Fitting a nanobody to a histidine kinase surface

The site on this histidine kinase from Alphaproteobacteria mixes hydrophobic side chains with negatively charged glutamates, along a helix and a neighboring loop. Covering nonpolar surface is generally favorable, while stripping water from an unpaired charge is costly, so a binder has to reconcile the two. All structures and binding effects described here are computed, and none is measured in a laboratory.

The target sequence is: MMKLRVLVIEDEPIIATLLAEVLMELGHVVSGVAATEAEAILAVSRCRPDLMIVDARLRQGSGVAAVSDILKDGFIPHVFVSGDRLTRAALSPDAIVLQKPFQEPDLVRAIARALSAAKLRQPA

The starting nanobody is: QLQLVESGGGLVQPGGSLRLSCAASGFTFKRSVLAWVRQPHGKGLEYIATITGLIEFMWYSDSVKGRFTISRDNAKNTLYLQMNSLKPEDTAMYYCAKTELLLLRLRYKFYKGQGTQVTVSS

Numbering runs sequentially along each chain, without an antibody scheme, and residues belong to the binder unless marked as the target's. Each variant is compared with the parent sequence, the best design up to that point, and its replacements carry forward only if it is superior.

The first variant, Val33Ile + Leu106Pro, is predicted to impair binding. In the parent sequence, Val33 rests against target Thr17, Leu18 and Glu21, and Leu106 lies among target Ile15, Leu19, Lys100 and Phe102. The variant cannot be placed reliably on the target, so its contacts are unknown. Proline restricts the backbone and may distort the binding loop.

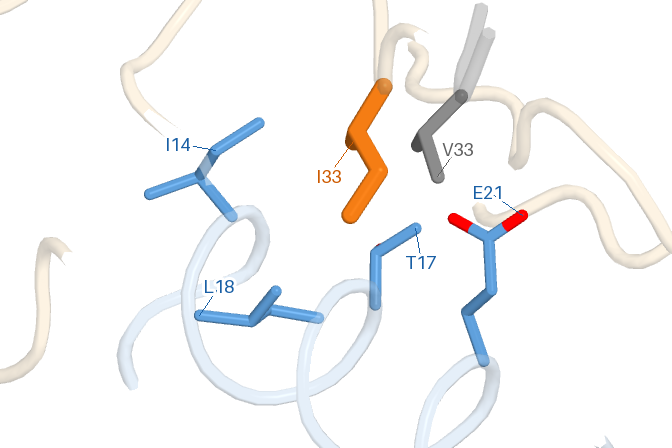
Val33Ile is shown near target Ile14, Thr17, Leu18 and Glu21, with the old side chain gray, the new one orange and target residues blue. Each close-up shows one of several predicted models, with close polar atoms joined by dashes; only those that persist from model to model count as bonds in the text.

Val33Ile + Leu103Arg gives a predicted gain and becomes the parent sequence. Ile33 keeps target Thr17 and Leu18 but leaves Glu21. Where Leu103 only grazes target Gln103, arginine lies against target Val22 and forms salt bridges with target Glu25 and Glu104. A long hydrocarbon stem with a positive tip plausibly suits this mixed surface, although neither replacement is tested alone. Ile55 also settles against target Met24 and Glu25.

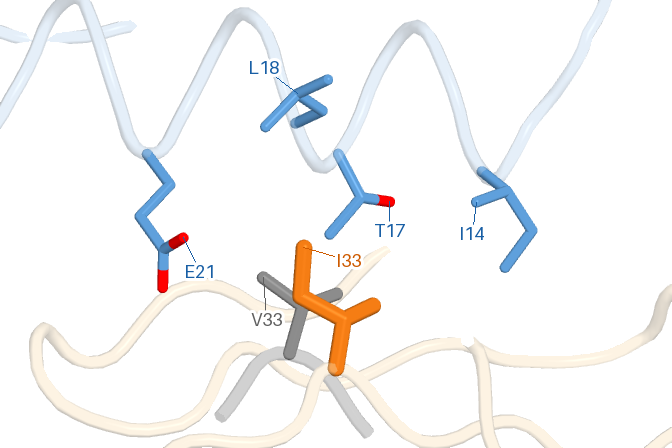
Val33Ile is shown with target Ile14, Thr17, Leu18 and Glu21.

Thr52Lys + Trp59Ala is inferior by the score. Lys52 turns a faint contact with target Glu21 into a salt bridge, while Ala59 keeps target Pro13 but loses the tryptophan's reach to target Val33. The new charge pair may not repay the lost nonpolar cover.

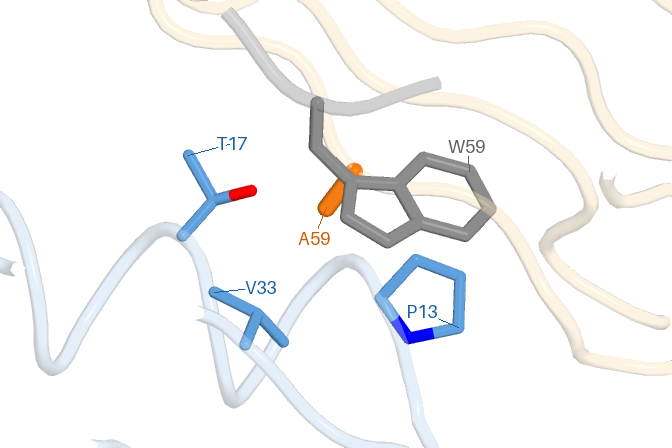
Trp59Ala is shown with target Pro13, Thr17 and Val33.

Ile33Val + Arg105Glu brings a predicted loss. Val33 regains target Glu21, but Glu105 only skims target Lys100 and Pro101, whereas arginine rests on that proline. Adding negative charge near an acidic site may be unfavorable, though either replacement could be responsible.

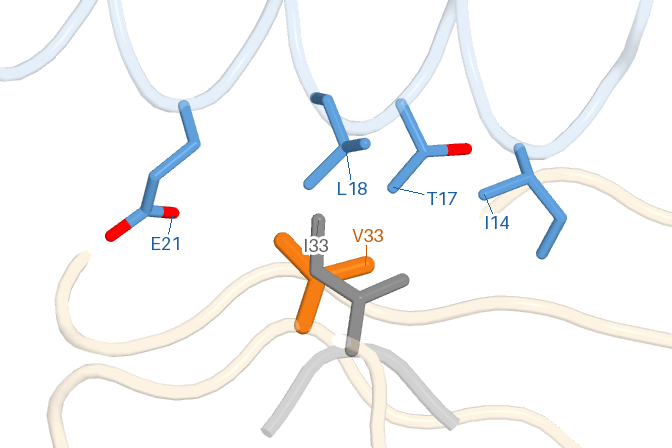
Ile33Val is shown with target Ile14, Thr17, Leu18 and Glu21.

Thr99Phe + Leu106Val is predicted to impair binding. Position 99 touches target Ile14 either way. Leu106 spans target Ile15, Leu18, Leu19 and Phe102, while valine scarcely reaches Ile15, and Arg103 loses target Val22 and Glu25. Valine may be too short for this hollow, or the bulky phenylalanine may displace the loop.

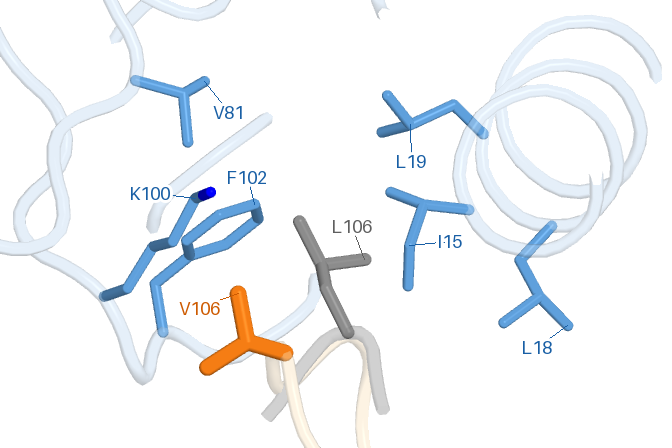
Leu106Val is shown with target Ile15, Leu18, Leu19 and Phe102.

With Ile33Ser + Thr99Val, the predicted loss is large. The original residues cover target Thr17 and Leu18, and target Ile14, respectively, and no dependable model of the new complex emerges. Serine removes nonpolar bulk and valine removes a hydroxyl group, either of which could unsettle the fit against the helix.

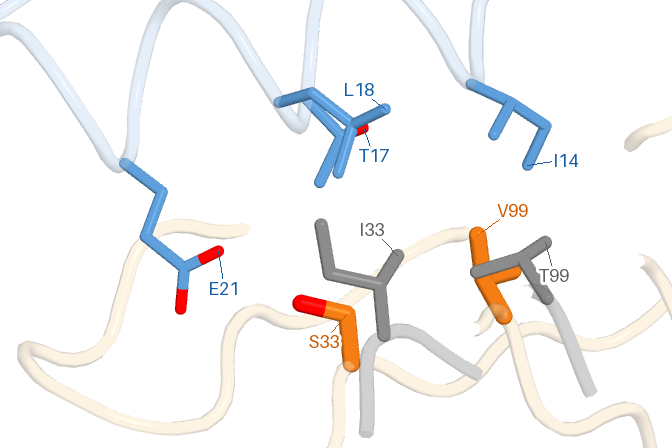
Ile33Ser + Thr99Val is shown with target Ile14, Thr17, Leu18 and Glu21.

Arg105Ser leaves predicted binding about level, so the parent sequence stays. Serine touches target Pro101 just as arginine does, suggesting that this position needs neither length nor positive charge.

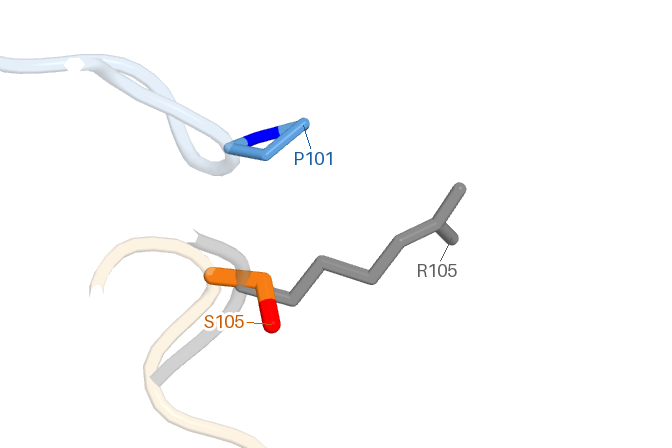
Arg105Ser is shown with target Pro101.

Thr50Val + Leu54Ile is inferior by the score. Valine resembles threonine in shape but cannot keep its hydrogen bond to target Thr17. Ile54 and Ile55 gain backbone hydrogen bonds to target Glu21, while Ile33 loses target Thr17. The missing hydroxyl is a plausible cause, though the paired replacements leave this open.

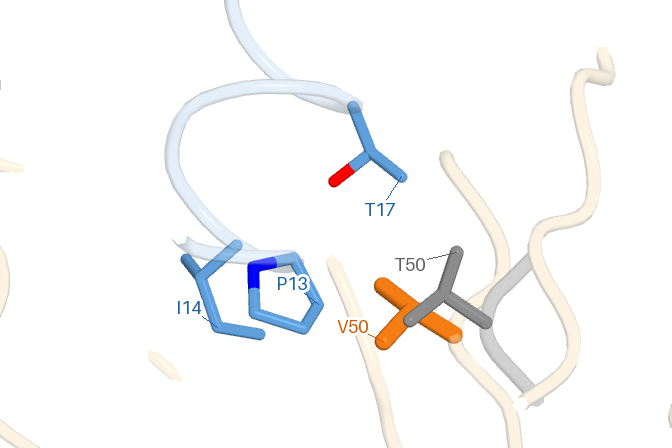
Thr50Val is shown with target Pro13, Ile14 and Thr17.

Tyr108Leu produces a predicted loss. Tyrosine covers target Ile14 and Ile15, whereas leucine reaches only Ile14. Further along the loop, Arg103 loses target Val22 and Glu25, so the tyrosine may also help position its neighbors.

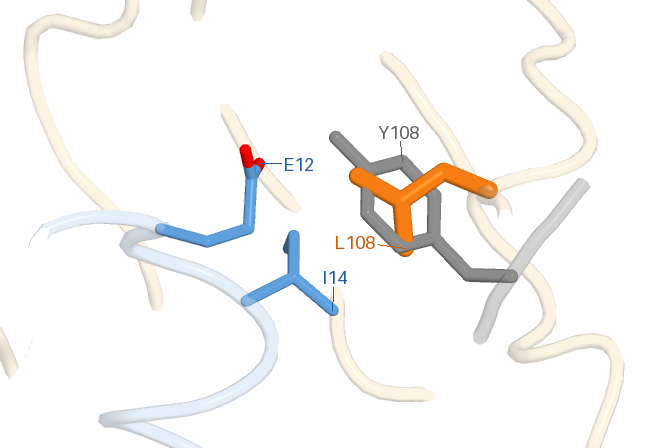
Tyr108Leu is shown with target Glu12 and Ile14, the old binder superimposed on the new pose.

Leu106Tyr makes little predicted difference and is not kept. Of the leucine's partners, tyrosine retains only target Phe102, and Arg103 slips off target Val22. These reduced contacts do not explain the even outcome.

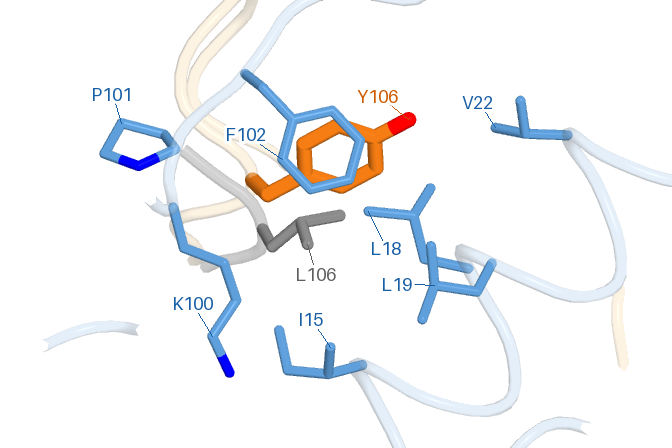
Leu106Tyr is shown with target Ile15, Leu18, Leu19 and Phe102.

Leu54Asp + Tyr108Leu is predicted to impair binding. Leu54 only brushes target Glu21, and aspartate finds no lasting partner. Leu108 again gives up target Ile15, and Ile55 leaves target Met24 and Glu25. Since Tyr108Leu is unfavorable alone, the aspartate's share is uncertain.

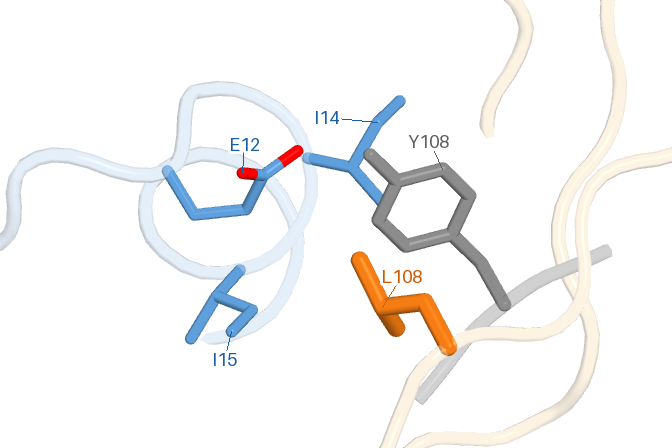
Tyr108Leu is shown with target Glu12, Ile14 and Ile15.

Leu104Phe is superior by the score and joins the parent sequence. Both residues touch target Gln103 and form a hydrogen bond from their own backbone to that of target Phe102. Phenylalanine also presses against Phe102 itself. As the sole replacement it earns the credit, probably because its broad ring covers more of the target loop.

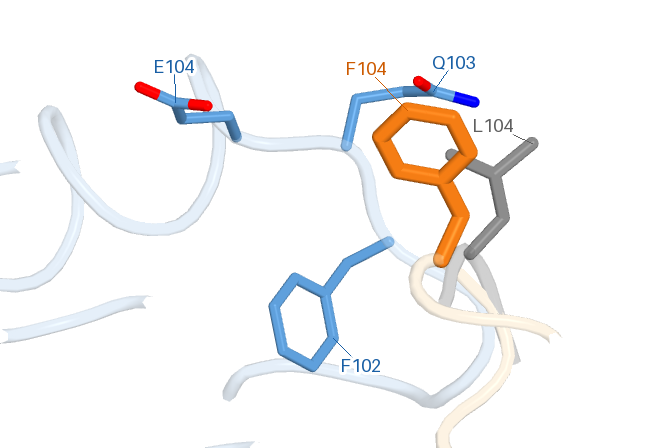
Leu104Phe is shown with target Phe102, Gln103 and Glu104.

For Tyr108Trp, the result is a predicted loss. Tryptophan still covers target Ile14 and Ile15, but Arg103 loses its salt bridge to target Glu25 and Leu106 leaves target Leu19. With both a smaller and a larger residue faring worse, tyrosine's particular shape seems to matter.

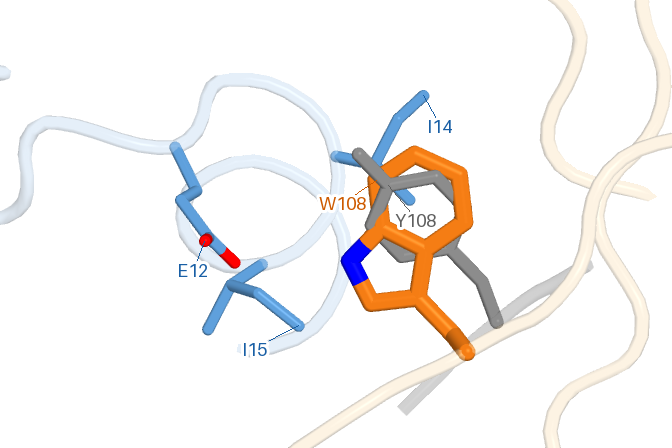
Tyr108Trp is shown with target Glu12, Ile14 and Ile15.

Gly53Asn + Phe104Leu is far inferior by the score. Asn53 gains a hydrogen bond to target Glu21, but Ile55 loses target Met24 and Glu25, and Leu104 gives up the ring's packing against target Phe102. Undoing the earlier gain likely explains part of the drop. The rest may reflect a need for glycine's backbone freedom in placing Ile55.

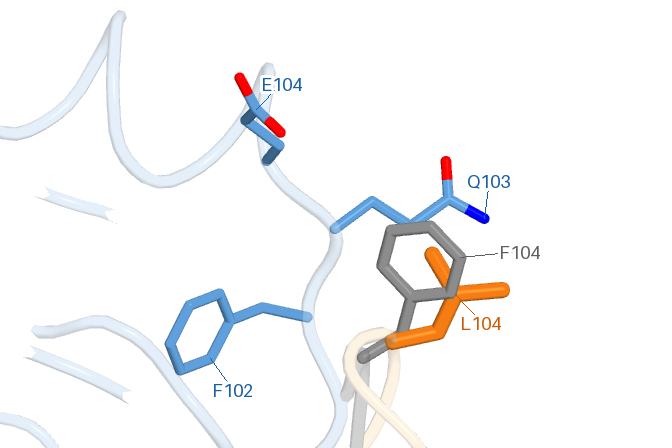
Phe104Leu is shown with target Phe102, Gln103 and Glu104.

Leu101Ile + Phe104Trp is predicted to improve binding, and both replacements enter the parent sequence. Position 101 stays on target Leu18. Trp104 keeps the phenylalanine's contacts and extends to target Val22 and Glu104, spanning helix and loop. The larger ring is the more visible explanation, but Ile101 may contribute.

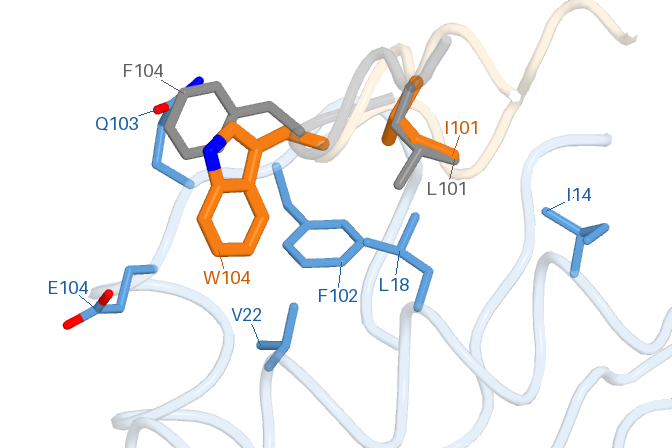
Leu101Ile + Phe104Trp is shown with target Leu18, Val22, Phe102, Gln103 and Glu104.

Ile51His + Gly53Lys gives a predicted loss. His51 loses the isoleucine's marginal contact with target Thr17. Lys53 lies along target Glu21 and forms a salt bridge with target Glu25, which Ile55 no longer touches. As with Asn53, a new polar contact may not offset losing glycine, though the histidine could also be at fault.

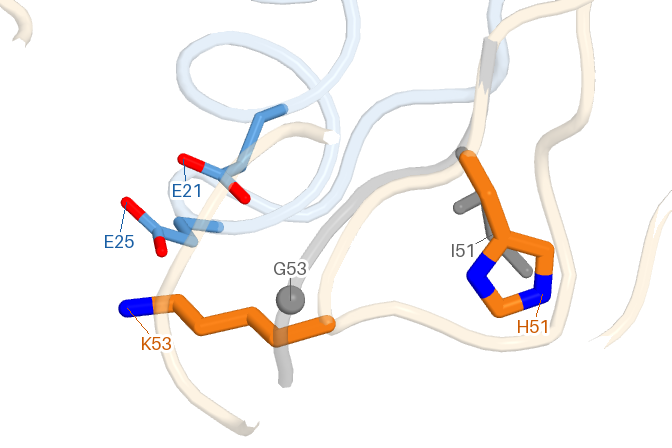
Ile51His + Gly53Lys is shown with target Glu21 and Glu25.

Trp59Ile is inferior by the score. Isoleucine keeps target Val33 and adds target Ala16 and Thr17, but leaves target Pro13. The earlier alanine keeps the proline and loses the valine, so tryptophan's advantage may lie in covering both.

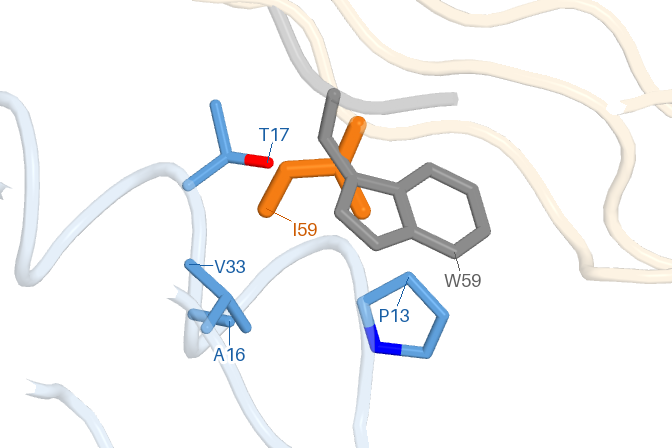
Trp59Ile is shown with target Pro13, Ala16, Thr17 and Val33.

Ile55Gln + Ile101Asp is predicted to impair binding severely. Ile55 covers target Met24 and Glu25, and Ile101 covers target Leu18, while neither polar successor holds a stable contact. Trp104 also loses its backbone hydrogen bond to target Phe102. Placing a carboxylate beside a leucine is probably costly, although the two effects cannot be separated.

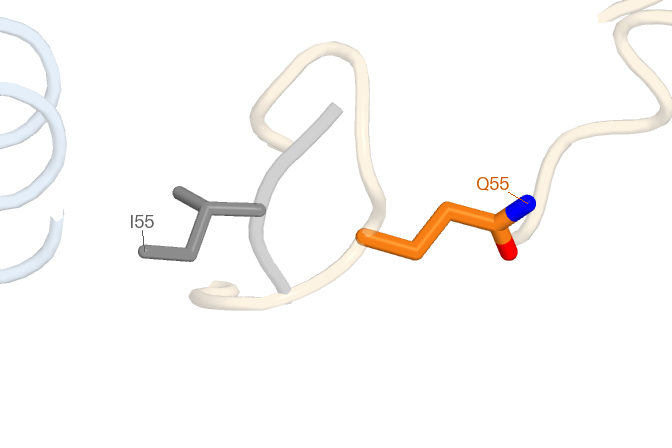
Ile55Gln is shown with the old binder superimposed on the new pose and no target residue near enough to draw.

The best design overall carries Val33Ile + Leu101Ile + Leu103Arg + Leu104Trp. It is far superior to the starting nanobody by the score, and its interface is modelled with confidence.

Its sequence is: QLQLVESGGGLVQPGGSLRLSCAASGFTFKRSILAWVRQPHGKGLEYIATITGLIEFMWYSDSVKGRFTISRDNAKNTLYLQMNSLKPEDTAMYYCAKTEILRWRLRYKFYKGQGTQVTVSS

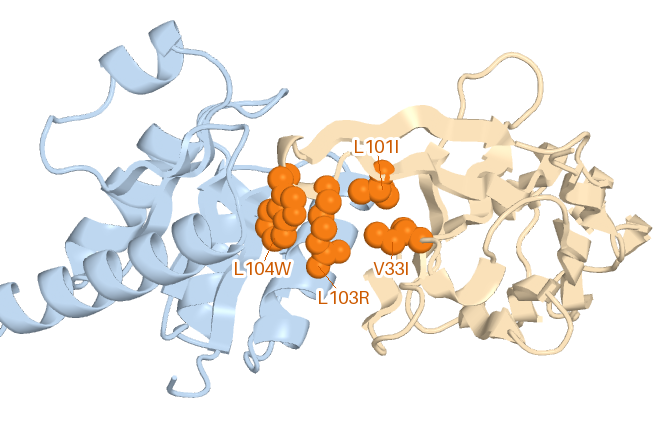
The final complex is shown with the target pale blue, the binder pale orange and the side chains that differ from the start as orange spheres.

The predictions favor a binder that covers the target helix with nonpolar side chains: Ile33, Ile101 and Leu106 around target Leu18, Tyr108 over target Ile14 and Ile15, Ile55 and Phe57 at target Met24, and Trp59 between target Pro13 and Val33. They favor a large aromatic residue at position 104, with its backbone bonded to target Phe102. The preferred design also has arginine at 103, finally paired with target Glu21 and Glu25, and retains Gly53 and the hydrogen bond from Thr50 to target Thr17. Position 105 tolerates serine, and 106 tolerates tyrosine.

The predictions most directly discourage exchanging Tyr108 for leucine or tryptophan, or Trp59 for isoleucine. With less certainty, because the replacements come in pairs, they argue against polar residues at 33, 55 and 101, proline or valine at 106, and added acidic side chains. Even on this glutamate-rich site, variants with an extra lysine salt bridge fare worse when existing packing is lost alongside it.